A phenylalanine sits on a strand of the DNA/RNA-binding protein Alba, an oily ring in a protein crowded with charges. Before it in the sequence runs a long loop rich in lysine, arginine and glutamate, and after it come a short loop and a helix. Alba was the target for a series of antibody Fv variants, each compared with the baseline, meaning the best design up to that point. All structures and binding outcomes here came from a prediction model, and none was measured.

The target sequence: MAEETTEKGTAKEKRRNDENTIFVGNKPPMSYVLAIVTQFNTSGSDEVVIKARGRAISRAVDAAEITRNRFVTDADVKNINISTESMTNEEGRTSNVSSIEICLTTKKKGK

The starting Fv: VH: EVTLKESGPALVKPTQTLTLTCTFSEFSLSDYTIGVGWIRQPPGKALEWLANIDNDDKKYYNPSLKNRLTISKDTSKNQVVLTMTNMDPVDTATYYCAREEDYDFDVWGQGTMVTVSS VL: DIQMTQSPSSLSASVGDRVTITCLASEDIYDYLAWYQQKPGKAPKLLIYAASTLQSGVPSRFSGSGSGTDYTLTISSLQPEDFATYYCQQGAYVSITFGGGTKVEIK

The two are predicted to dock like this:
Amino acid sequence: MAEETTEKGTAKEKRRNDENTIFVGNKPPMSYVLAIVTQFNTSGSDEVVIKARGRAISRAVDAAEITRNRFVTDADVKNINISTESMTNEEGRTSNVSSIEICLTTKKKGK
Amino acid sequence: EVTLKESGPALVKPTQTLTLTCTFSEFSLSDYTIGVGWIRQPPGKALEWLANIDNDDKKYYNPSLKNRLTISKDTSKNQVVLTMTNMDPVDTATYYCAREEDYDFDVWGQGTMVTVSS
Amino acid sequence: DIQMTQSPSSLSASVGDRVTITCLASEDIYDYLAWYQQKPGKAPKLLIYAASTLQSGVPSRFSGSGSGTDYTLTISSLQPEDFATYYCQQGAYVSITFGGGTKVEIK
């Protein structure tokens, strides 16, 4: 049985608690590019992780490539992880979906 | 293509519990960025968010109403269910369910009017 | 709760006018702002998300701008079908909040 997550009663908890992770869904790639660029510019982090499942994987790759070629040109791909996630639906049936994590970094070489 | 439809009673007496069902099609709650939310609108007034449920079964409630609300998924029917206890005439509103993608509501149901009166 | 203050609460304008509606957040919402149009008797319709990105199928006379706490919806040349109530909404925080709405009436 999935555990119910209750809100703590304060409005200030942010929904994007992982400051360096962008989850890619069904919107156009530029929406995610803007989120990635914003994350680099506002968080002060050298790294941004881009995550996607299933059909969104191609879009995540597009967003990463547009970002590093056009917008954060000193960013490099630090690593890419692929995996299979098992998801159980509300009926208890399990299905598998592919997932990807792409880590972009602006950390300079040899420094 | 993507649709959501609200169903439930049109009339509820004060103190009763309201149960609303959102039946949706052409999308799944398994994607990272997808959720379903409930929003209400009293006649002539602004939109008020009630609750969301997301792909990881995380649940979020309007803090001013959280003691009265329960949101859940019905595993057999592509449905999201909202329960609101202790209804009062001020809760009279049109109730909408909507798909959330990436923090905004991109597809809405047509809404269902719920009147709370003696 | 994050307060979303819309202004004006209502306005009247003529066809062809440029209309500007503002939305002020009580705290930074990091461009997690959406604009909705609602016509009488209908559900809201998403116009703009991520502060400035136009939803598919929305006419280009609609635009969004702003950052931080200050956001603006602009209709560059008002059309008769644009009379409606407009809402902003923040999604940056667990407690989602809408603005109070702006009713746009055509003279």
């Amino acid at each position: 049985m999935a555990e119910e997550t209750t809100e703590k009663g304060t409005a200030k908890e942010k929904r994007r608690n992982d400051e360096n992770t962008i989850f890619v869904g069904n919107k156009p790639p530029m929406s995610y590019v803007l989120a990635i660029v914003t994350q680099f510019n506002t968080s002060g982090s050298d790294e941004v992780v881009i995550k996607a499942r299933g059909r969104a994987i191609s879009r995540a790759v597009d967003a990463a490539e547009i970002t590093r070629n056009r917008f954060v040109t000193d960013a490099d791909v630090k690593n890419i992880n692929i995996s299979t996630e098992s998801m159980t639906n509300e009926e208890g049936r399990t299905s598998n979906v592919s997932s990807i994590e792409i880590c972009l970094t602006t950390k300079k070489k040899g420094k | 293509e993507v649709t959501l439809k609200e169903s439930g009673p049109a009339l509820v007496k004060p103190t009763q519990t309201l149960t609303l069902t959102c039946t949706f099609s052409e999308f799944s709650l398994s994607d990272y960025t997808i959720g379903v939310g409930w929003i209400r609108q009293p006649p002539g007034k602004a939109l008020e968010w009630l609750a969301n449920i997301d792909n990881d079964d995380k649940k979020y409630y309007n803090p001013s109403l959280k003691n009265r609300l329960t949101i859940s998924k019905d595993t057999s029917k592509n449905q999201v269910v909202l329960t609101m206890t202790n209804m009062d005439p001020v809760d009279t509103a049109t109730y909408y369910c909507a798909r959330e993608e990436d923090y905004d509501f991109d597809v809405w149901g047509q809404g269902t009017m719920v009147t709370v009166s003696s | 709760d994050i307060q979303m203050t819309q202004s004006p609460s209502s306005l009247s304008a003529s066809v062809g006018d440029r209309v500007t509606i503002t939305c002020l957040a009580s705290e930074d919402i990091y461009d997690y702002l959406a604009w909705y149009q609602q016509k009488p008797g209908k559900a809201p319709k998403l116009l703009i998300y991520a502060a400035s990105t136009l939803q598919s199928g929305v006419p280009s006379r609609f635009s969004g701008s702003g950052s931080g706490t200050d956001y603006t919806l602009t209709i560059s040349s008002l059309q008769p079908e644009d009379f409606a109530t407009y809402y902003c909404q923040q999604g940056a925080y667990v407690s989602i909040t809408f603005g109070g709405g702006t009713k746009v009436e055509i003279k």

Binder residues carry a VH or VL label, and numbering is sequential along each chain.

VH D104Y, in CDR-H3, was predicted to bind worse than the starting design. It traded a small acid for a large, neutral ring. Neither design could be placed reliably on Alba, so there were no contacts to explain the difference.

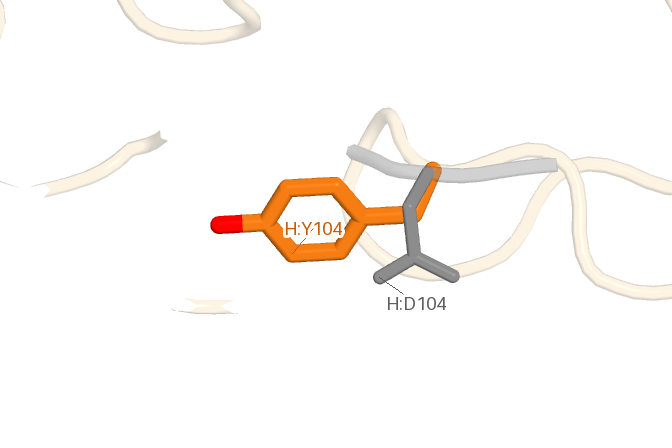
VH D104Y with the old binder laid onto the new pose, the old side chain gray and the new one orange; target residues, blue in these close-ups, are too distant to appear here. These views use one predicted model apiece and draw its polar contacts as dashes; the discussion ignores those that don't recur across predictions.

VH E101L, in the same loop, was also a poorer predicted binder. Leucine kept roughly the bulk of glutamate without its charge, and the position of the Fv remained uncertain.

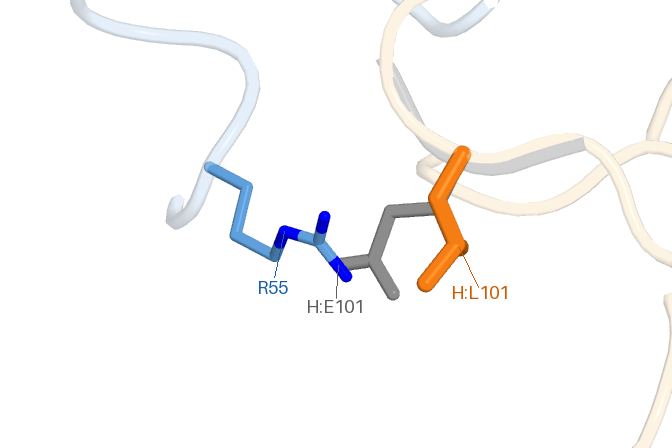
VH E101L near target R55, with the old binder laid onto the new pose.

VH E101T was computed to be unfavorable too, again without a dependable binding mode. Since both a hydrophobic and a small polar replacement fell short, the acid itself may have mattered.

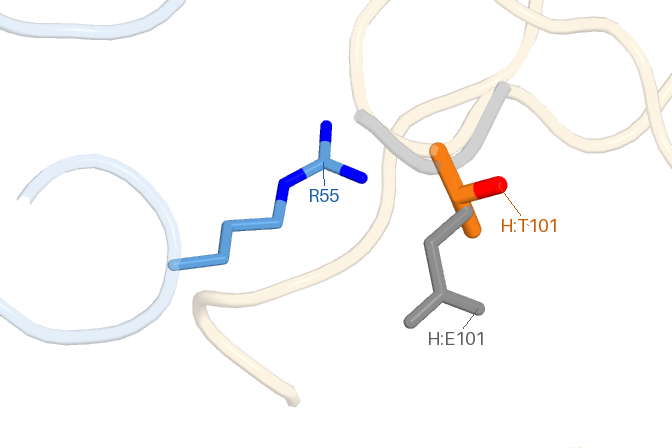
VH E101T and target R55, with the old binder superimposed on the new pose.

VH D104Q was expected to be a weaker binder. Glutamine can form hydrogen bonds but carries no charge, which suggested a preference for an acid here as well, although the structure was too uncertain to show a partner. The starting design remained the baseline.

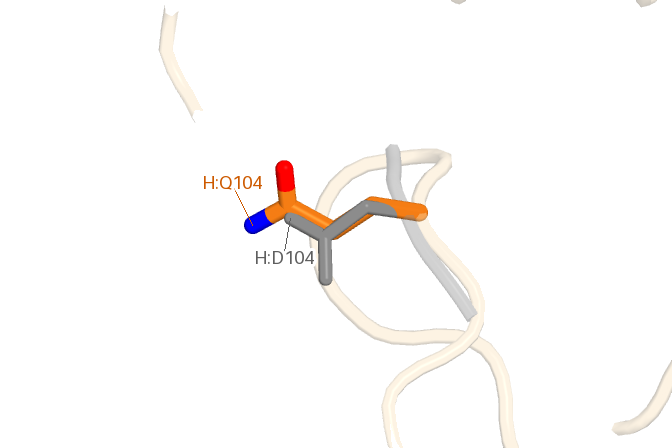
VH D104Q, with the old binder laid onto the new pose and no target residue near enough to draw.

VH N55W, in CDR-H2, was predicted to bind far better and became the baseline. The Fv now took up a defined position, with the tryptophan resting against target F23, the phenylalanine on the strand. An indole offers a broad nonpolar face that asparagine lacks, and this meeting of aromatic side chains plausibly anchored the rest of the interface.

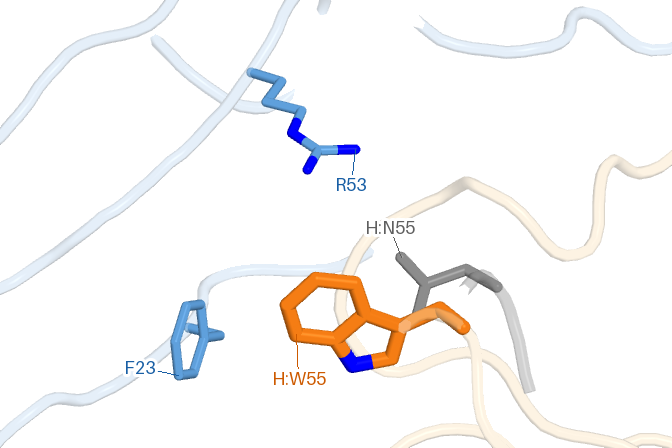
VH N55W with target F23 and R53.

VL Y93W, in CDR-L3, was predicted to destabilize the complex severely. The tyrosine had lain against target K12 and K14 in the long loop, and lysine's hydrocarbon stem is a good partner for a ring. With tryptophan, the Fv no longer had a reliable placement. Perhaps the larger ring did not fit along the loop.

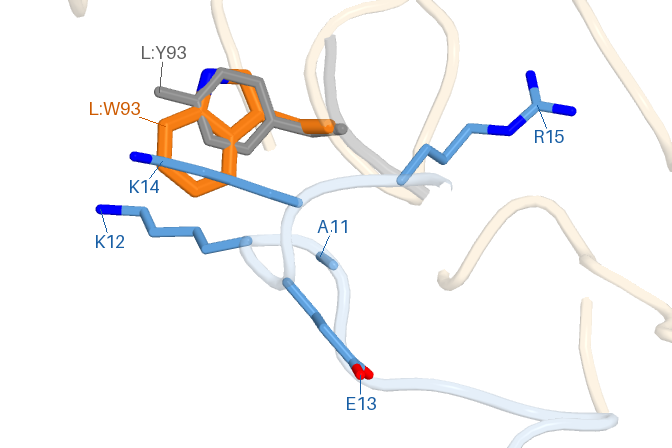
VL Y93W laid onto the earlier pose, beside target residues A11 through R15.

VL V94E left predicted binding about the same. Valine had touched target A11, E13 and R15, and its backbone had hydrogen-bonded to that of E13. Glutamate kept the bond and the packing on E13 and R15, but lost A11 and put a negative charge near E13. A backbone bond needs no particular side chain, which may explain the tolerance. The baseline kept valine.

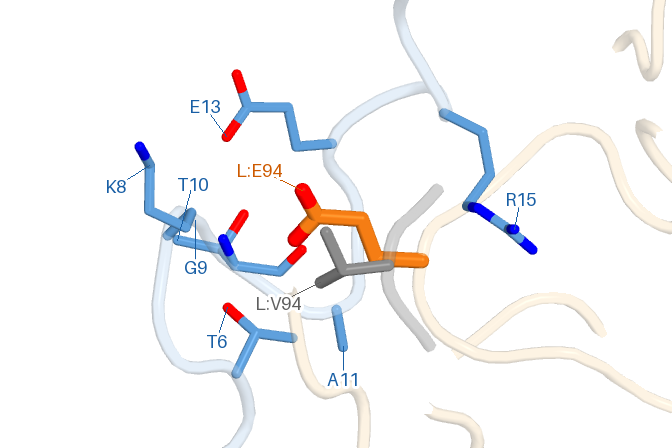
VL V94E among target loop residues including A11, E13 and R15.

VH N52T, in CDR-H2, was computed to be roughly neutral and was not kept. Both side chains only grazed target R15. Elsewhere, VH D54 lost its salt bridge to R15 while VL I96 came into contact with that arginine, and VH D102 exchanged a hydrogen bond to target Y32 for a salt bridge to target K27. These shifts may have cancelled out.

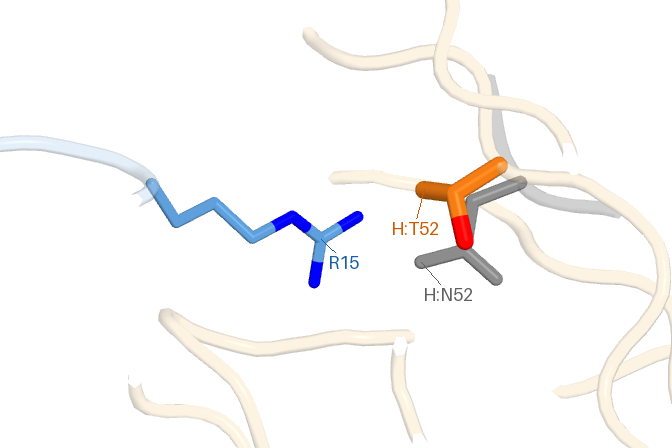
VH N52T beside target R15.

VL V94D was neither a better nor a poorer predicted binder, so valine stayed. Aspartate preserved the backbone bond to target E13 despite their like charges, but gave up valine's packing. VL Y93 picked up a contact with E13, and VL E27 lost one with target K12. Once more, the backbone seemed to matter more than side-chain packing at this position.

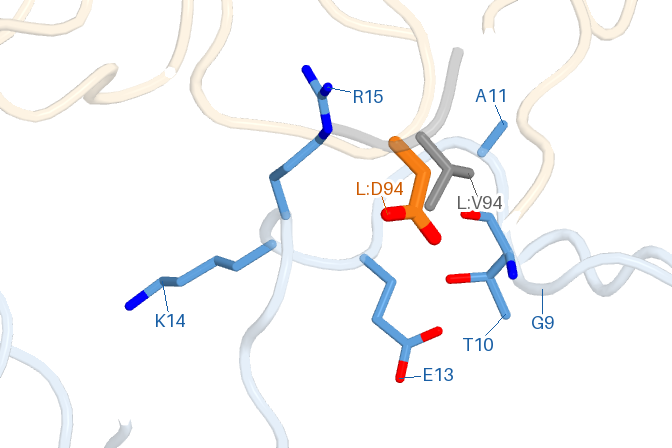
VL V94D with nearby target residues including A11, E13, K14 and R15.

VH Y32D, in CDR-H1, was expected to be a much weaker binder. The tyrosine had nestled against target F23, K51, A52 and R53 on the strands and hydrogen-bonded to R53. Aspartate left no trustworthy arrangement of the complex. An acid might look well suited to those basic neighbors, but charge apparently could not replace the ring's surface.

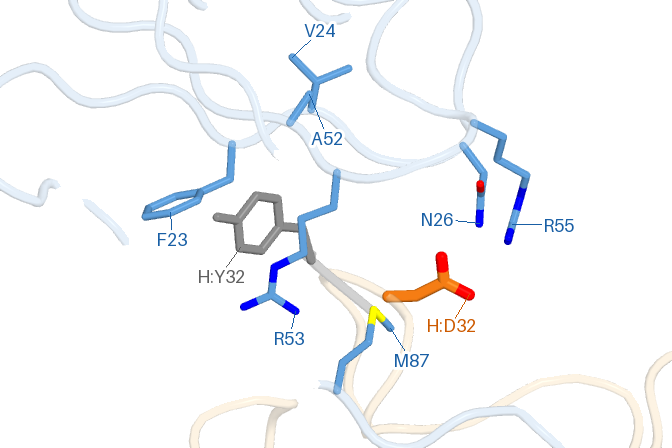
VH Y32D laid onto the earlier pose, with target residues including F23, A52 and R53.

VH Y61G, in CDR-H2, made little difference to predicted binding and was not carried forward. Tyrosine had leaned on target K8, whereas glycine made no consistent contact. That a whole ring could go suggested that this contact near Alba's N terminus contributed little.

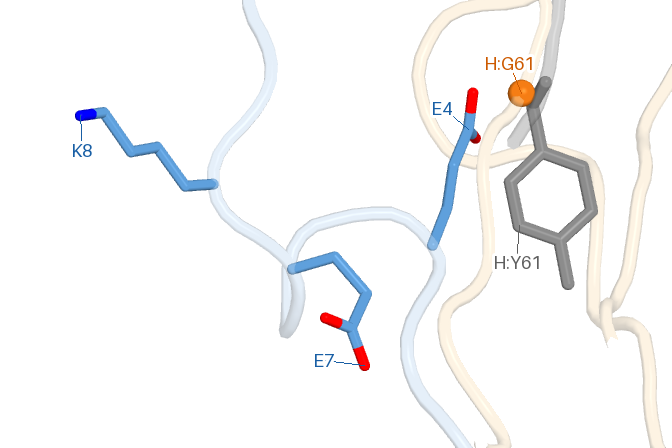
VH Y61G with target E4, E7 and K8.

VH Y32R was computed to be highly unfavorable. Tyrosine's packing on the strands gave way to an uncertain binding mode. Arginine has reach and a flat tip, but it lacks an aromatic ring and would probably be repelled by target K51 and R53.

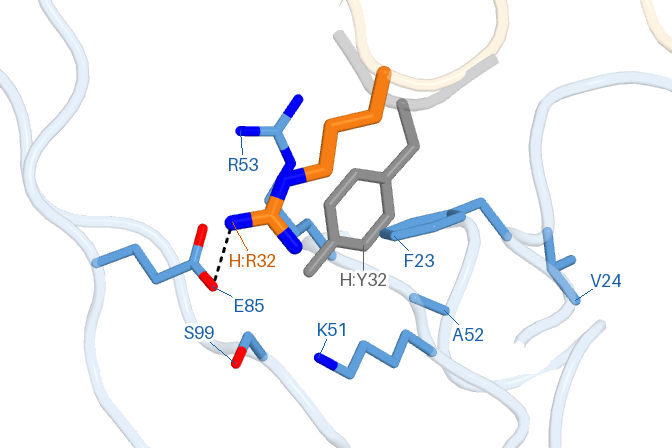
VH Y32R with target residues including F23, K51, R53 and E85.

VL V94W was predicted to bind far worse, and the Fv could no longer be placed with confidence. Valine, glutamate and aspartate had all allowed the backbone bond to target E13. The likeliest limit was therefore size, with an indole too bulky to let the two backbones meet.

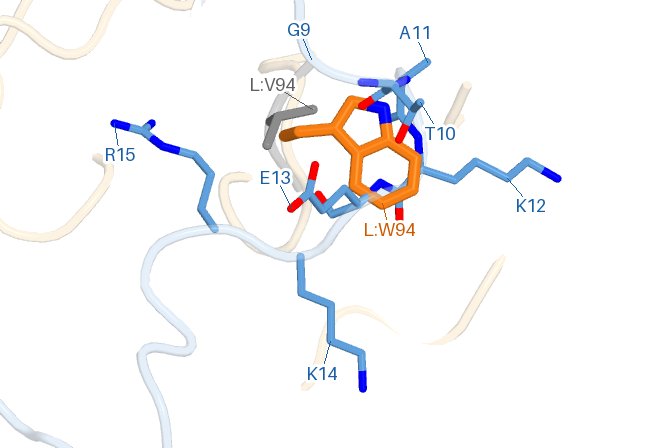
VL V94W laid onto the earlier pose, along target residues G9 through R15.

VH Y32W was expected to bind about as well as the baseline, which kept its tyrosine. Tryptophan covered the same target residues, F23, K51, A52 and R53, without the hydrogen bond to R53. VL D31 gained a contact with target L34, while VH S28 and S30 lost theirs with target M87, T88 and N89. Aromatic packing, more than the hydroxyl, appeared to be what this position needed.

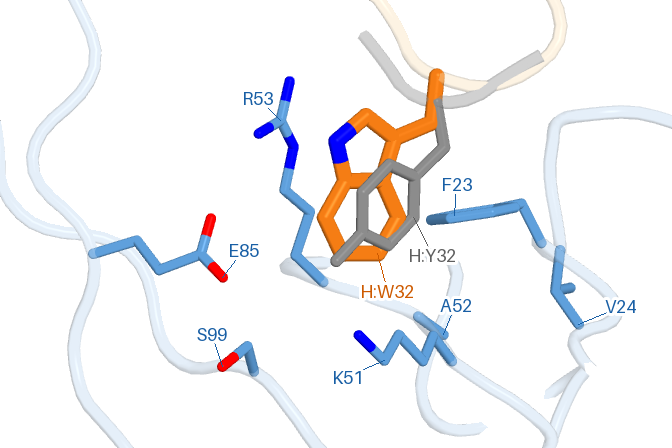
VH Y32W with target residues including F23, K51, A52 and R53.

VH Y32K was a far poorer predicted binder, with no clear placement on Alba. Like arginine, lysine removed the ring that had met target F23 and would bring positive charge toward K51 and R53. Every charged replacement here had fared badly, whereas the aromatic one was tolerated.

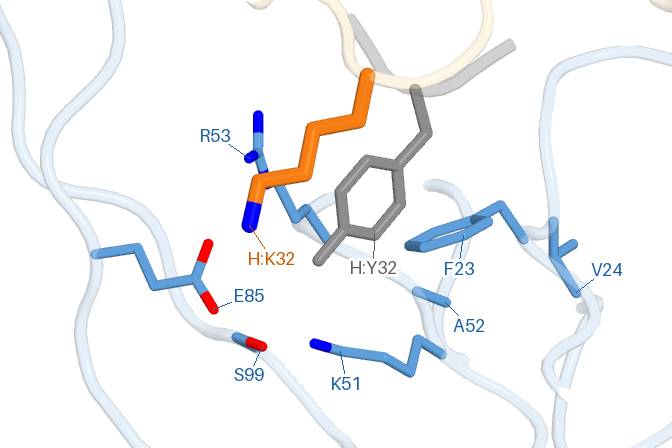
VH Y32K laid onto the earlier pose, with target residues including F23, K51 and R53.

VL A92F, in CDR-L3, was predicted to stabilize the complex and joined VH W55 in the baseline. Alanine had offered only a hydrogen bond between its backbone and that of target R15. Phenylalanine kept the bond and added packing on target K14 in the loop and T38 on the helix, probably filling space that a methyl group left empty. VL D31 and VL Y32 also gained contacts on the helix, at L34 and T38 respectively, while VH S28 and S30 let go of target M87, T88 and N89.

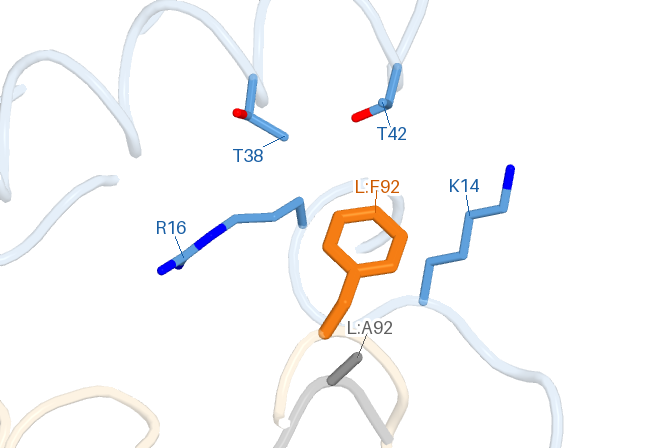
VL A92F with target K14, R16, T38 and T42.

VL A50W, in CDR-L2, left the computed stability essentially unchanged and was not adopted. Alanine had only brushed target L34, whereas tryptophan spread over S31, L34 and A35 on the helix. Across the interface, VH S28 and VH Y32 gained hydrogen bonds to target T88 and E85, and VH D54 replaced VH Y103 against target R16, but VH D102 lost its hold on target Y32. The larger footprint may have been offset by those CDR-H3 losses.

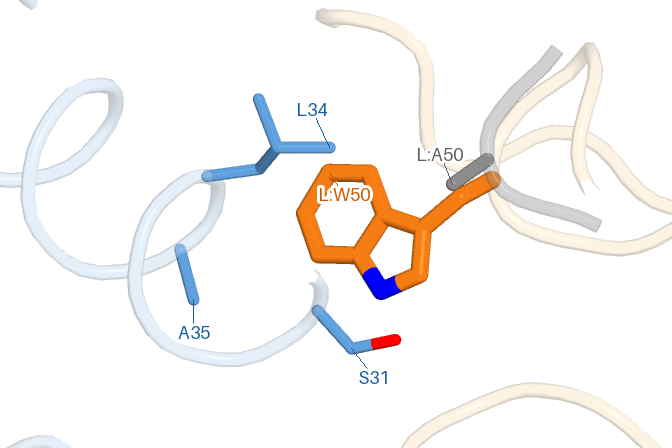
VL A50W with target S31, L34 and A35.

VL D31K, in CDR-L1, was expected to be a stronger binder and was kept. Both aspartate and lysine touched target L34, so the contacts did not explain the gain. Lysine's longer hydrocarbon stem might suit a leucine better than a carboxylate does, or the reversed charge might act over a longer range.

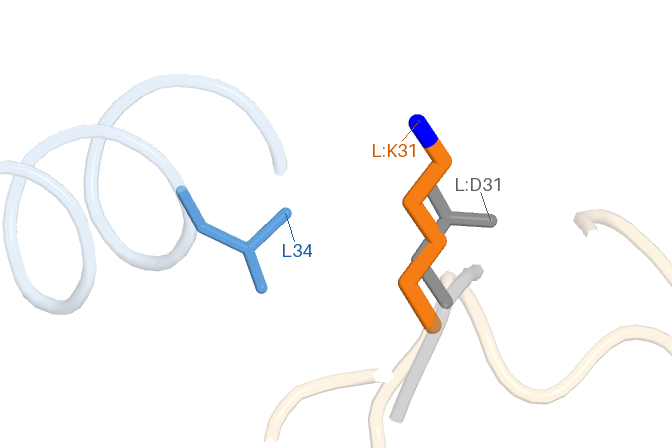
VL D31K beside target L34.

The best design overall combined VH N55W, VL A92F and VL D31K. It was predicted to bind far better than the start, with an interface modelled at moderate confidence.

The final Fv: VH: EVTLKESGPALVKPTQTLTLTCTFSEFSLSDYTIGVGWIRQPPGKALEWLANIDWDDKKYYNPSLKNRLTISKDTSKNQVVLTMTNMDPVDTATYYCAREEDYDFDVWGQGTMVTVSS VL: DIQMTQSPSSLSASVGDRVTITCLASEDIYKYLAWYQQKPGKAPKLLIYAASTLQSGVPSRFSGSGSGTDYTLTISSLQPEDFATYYCQQGFYVSITFGGGTKVEIK

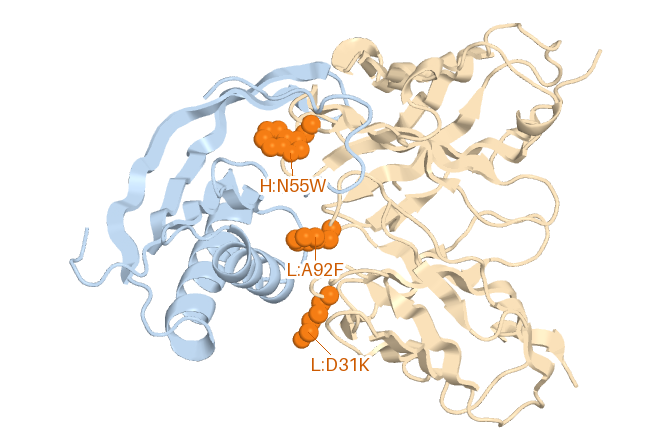
The whole final complex, with the target pale blue, the binder pale orange and the side chains that differ from the start as orange spheres.

Above all, the predictions favored aromatic side chains around target F23: tryptophan at VH 55, and tyrosine or tryptophan at VH 32. They also favored keeping the acids at VH 101 and 104. In the final model, VH D104 formed a salt bridge with target K27, while VH E101 lay against K27 and hydrogen-bonded to the backbone of target N26, a possible reason why their neutral replacements had ranked lower. VH D54 and E100 likewise paired with target R15, though neither was varied.

On the VL side, the favored binder joined Alba's long loop through backbone hydrogen bonds from VL 92 and 94 to target R15 and E13. It had phenylalanine at VL 92 to reach the helix, tyrosine at VL 93, a small or medium side chain at VL 94, and lysine rather than aspartate at VL 31. Extra bulk at VL 50 brought no predicted benefit, and the ring at VH 61 appeared dispensable. The edits to avoid, by these predictions, were a charged residue at VH 32, tryptophan at VL 93 or 94, and loss of the acid at VH 101 or 104.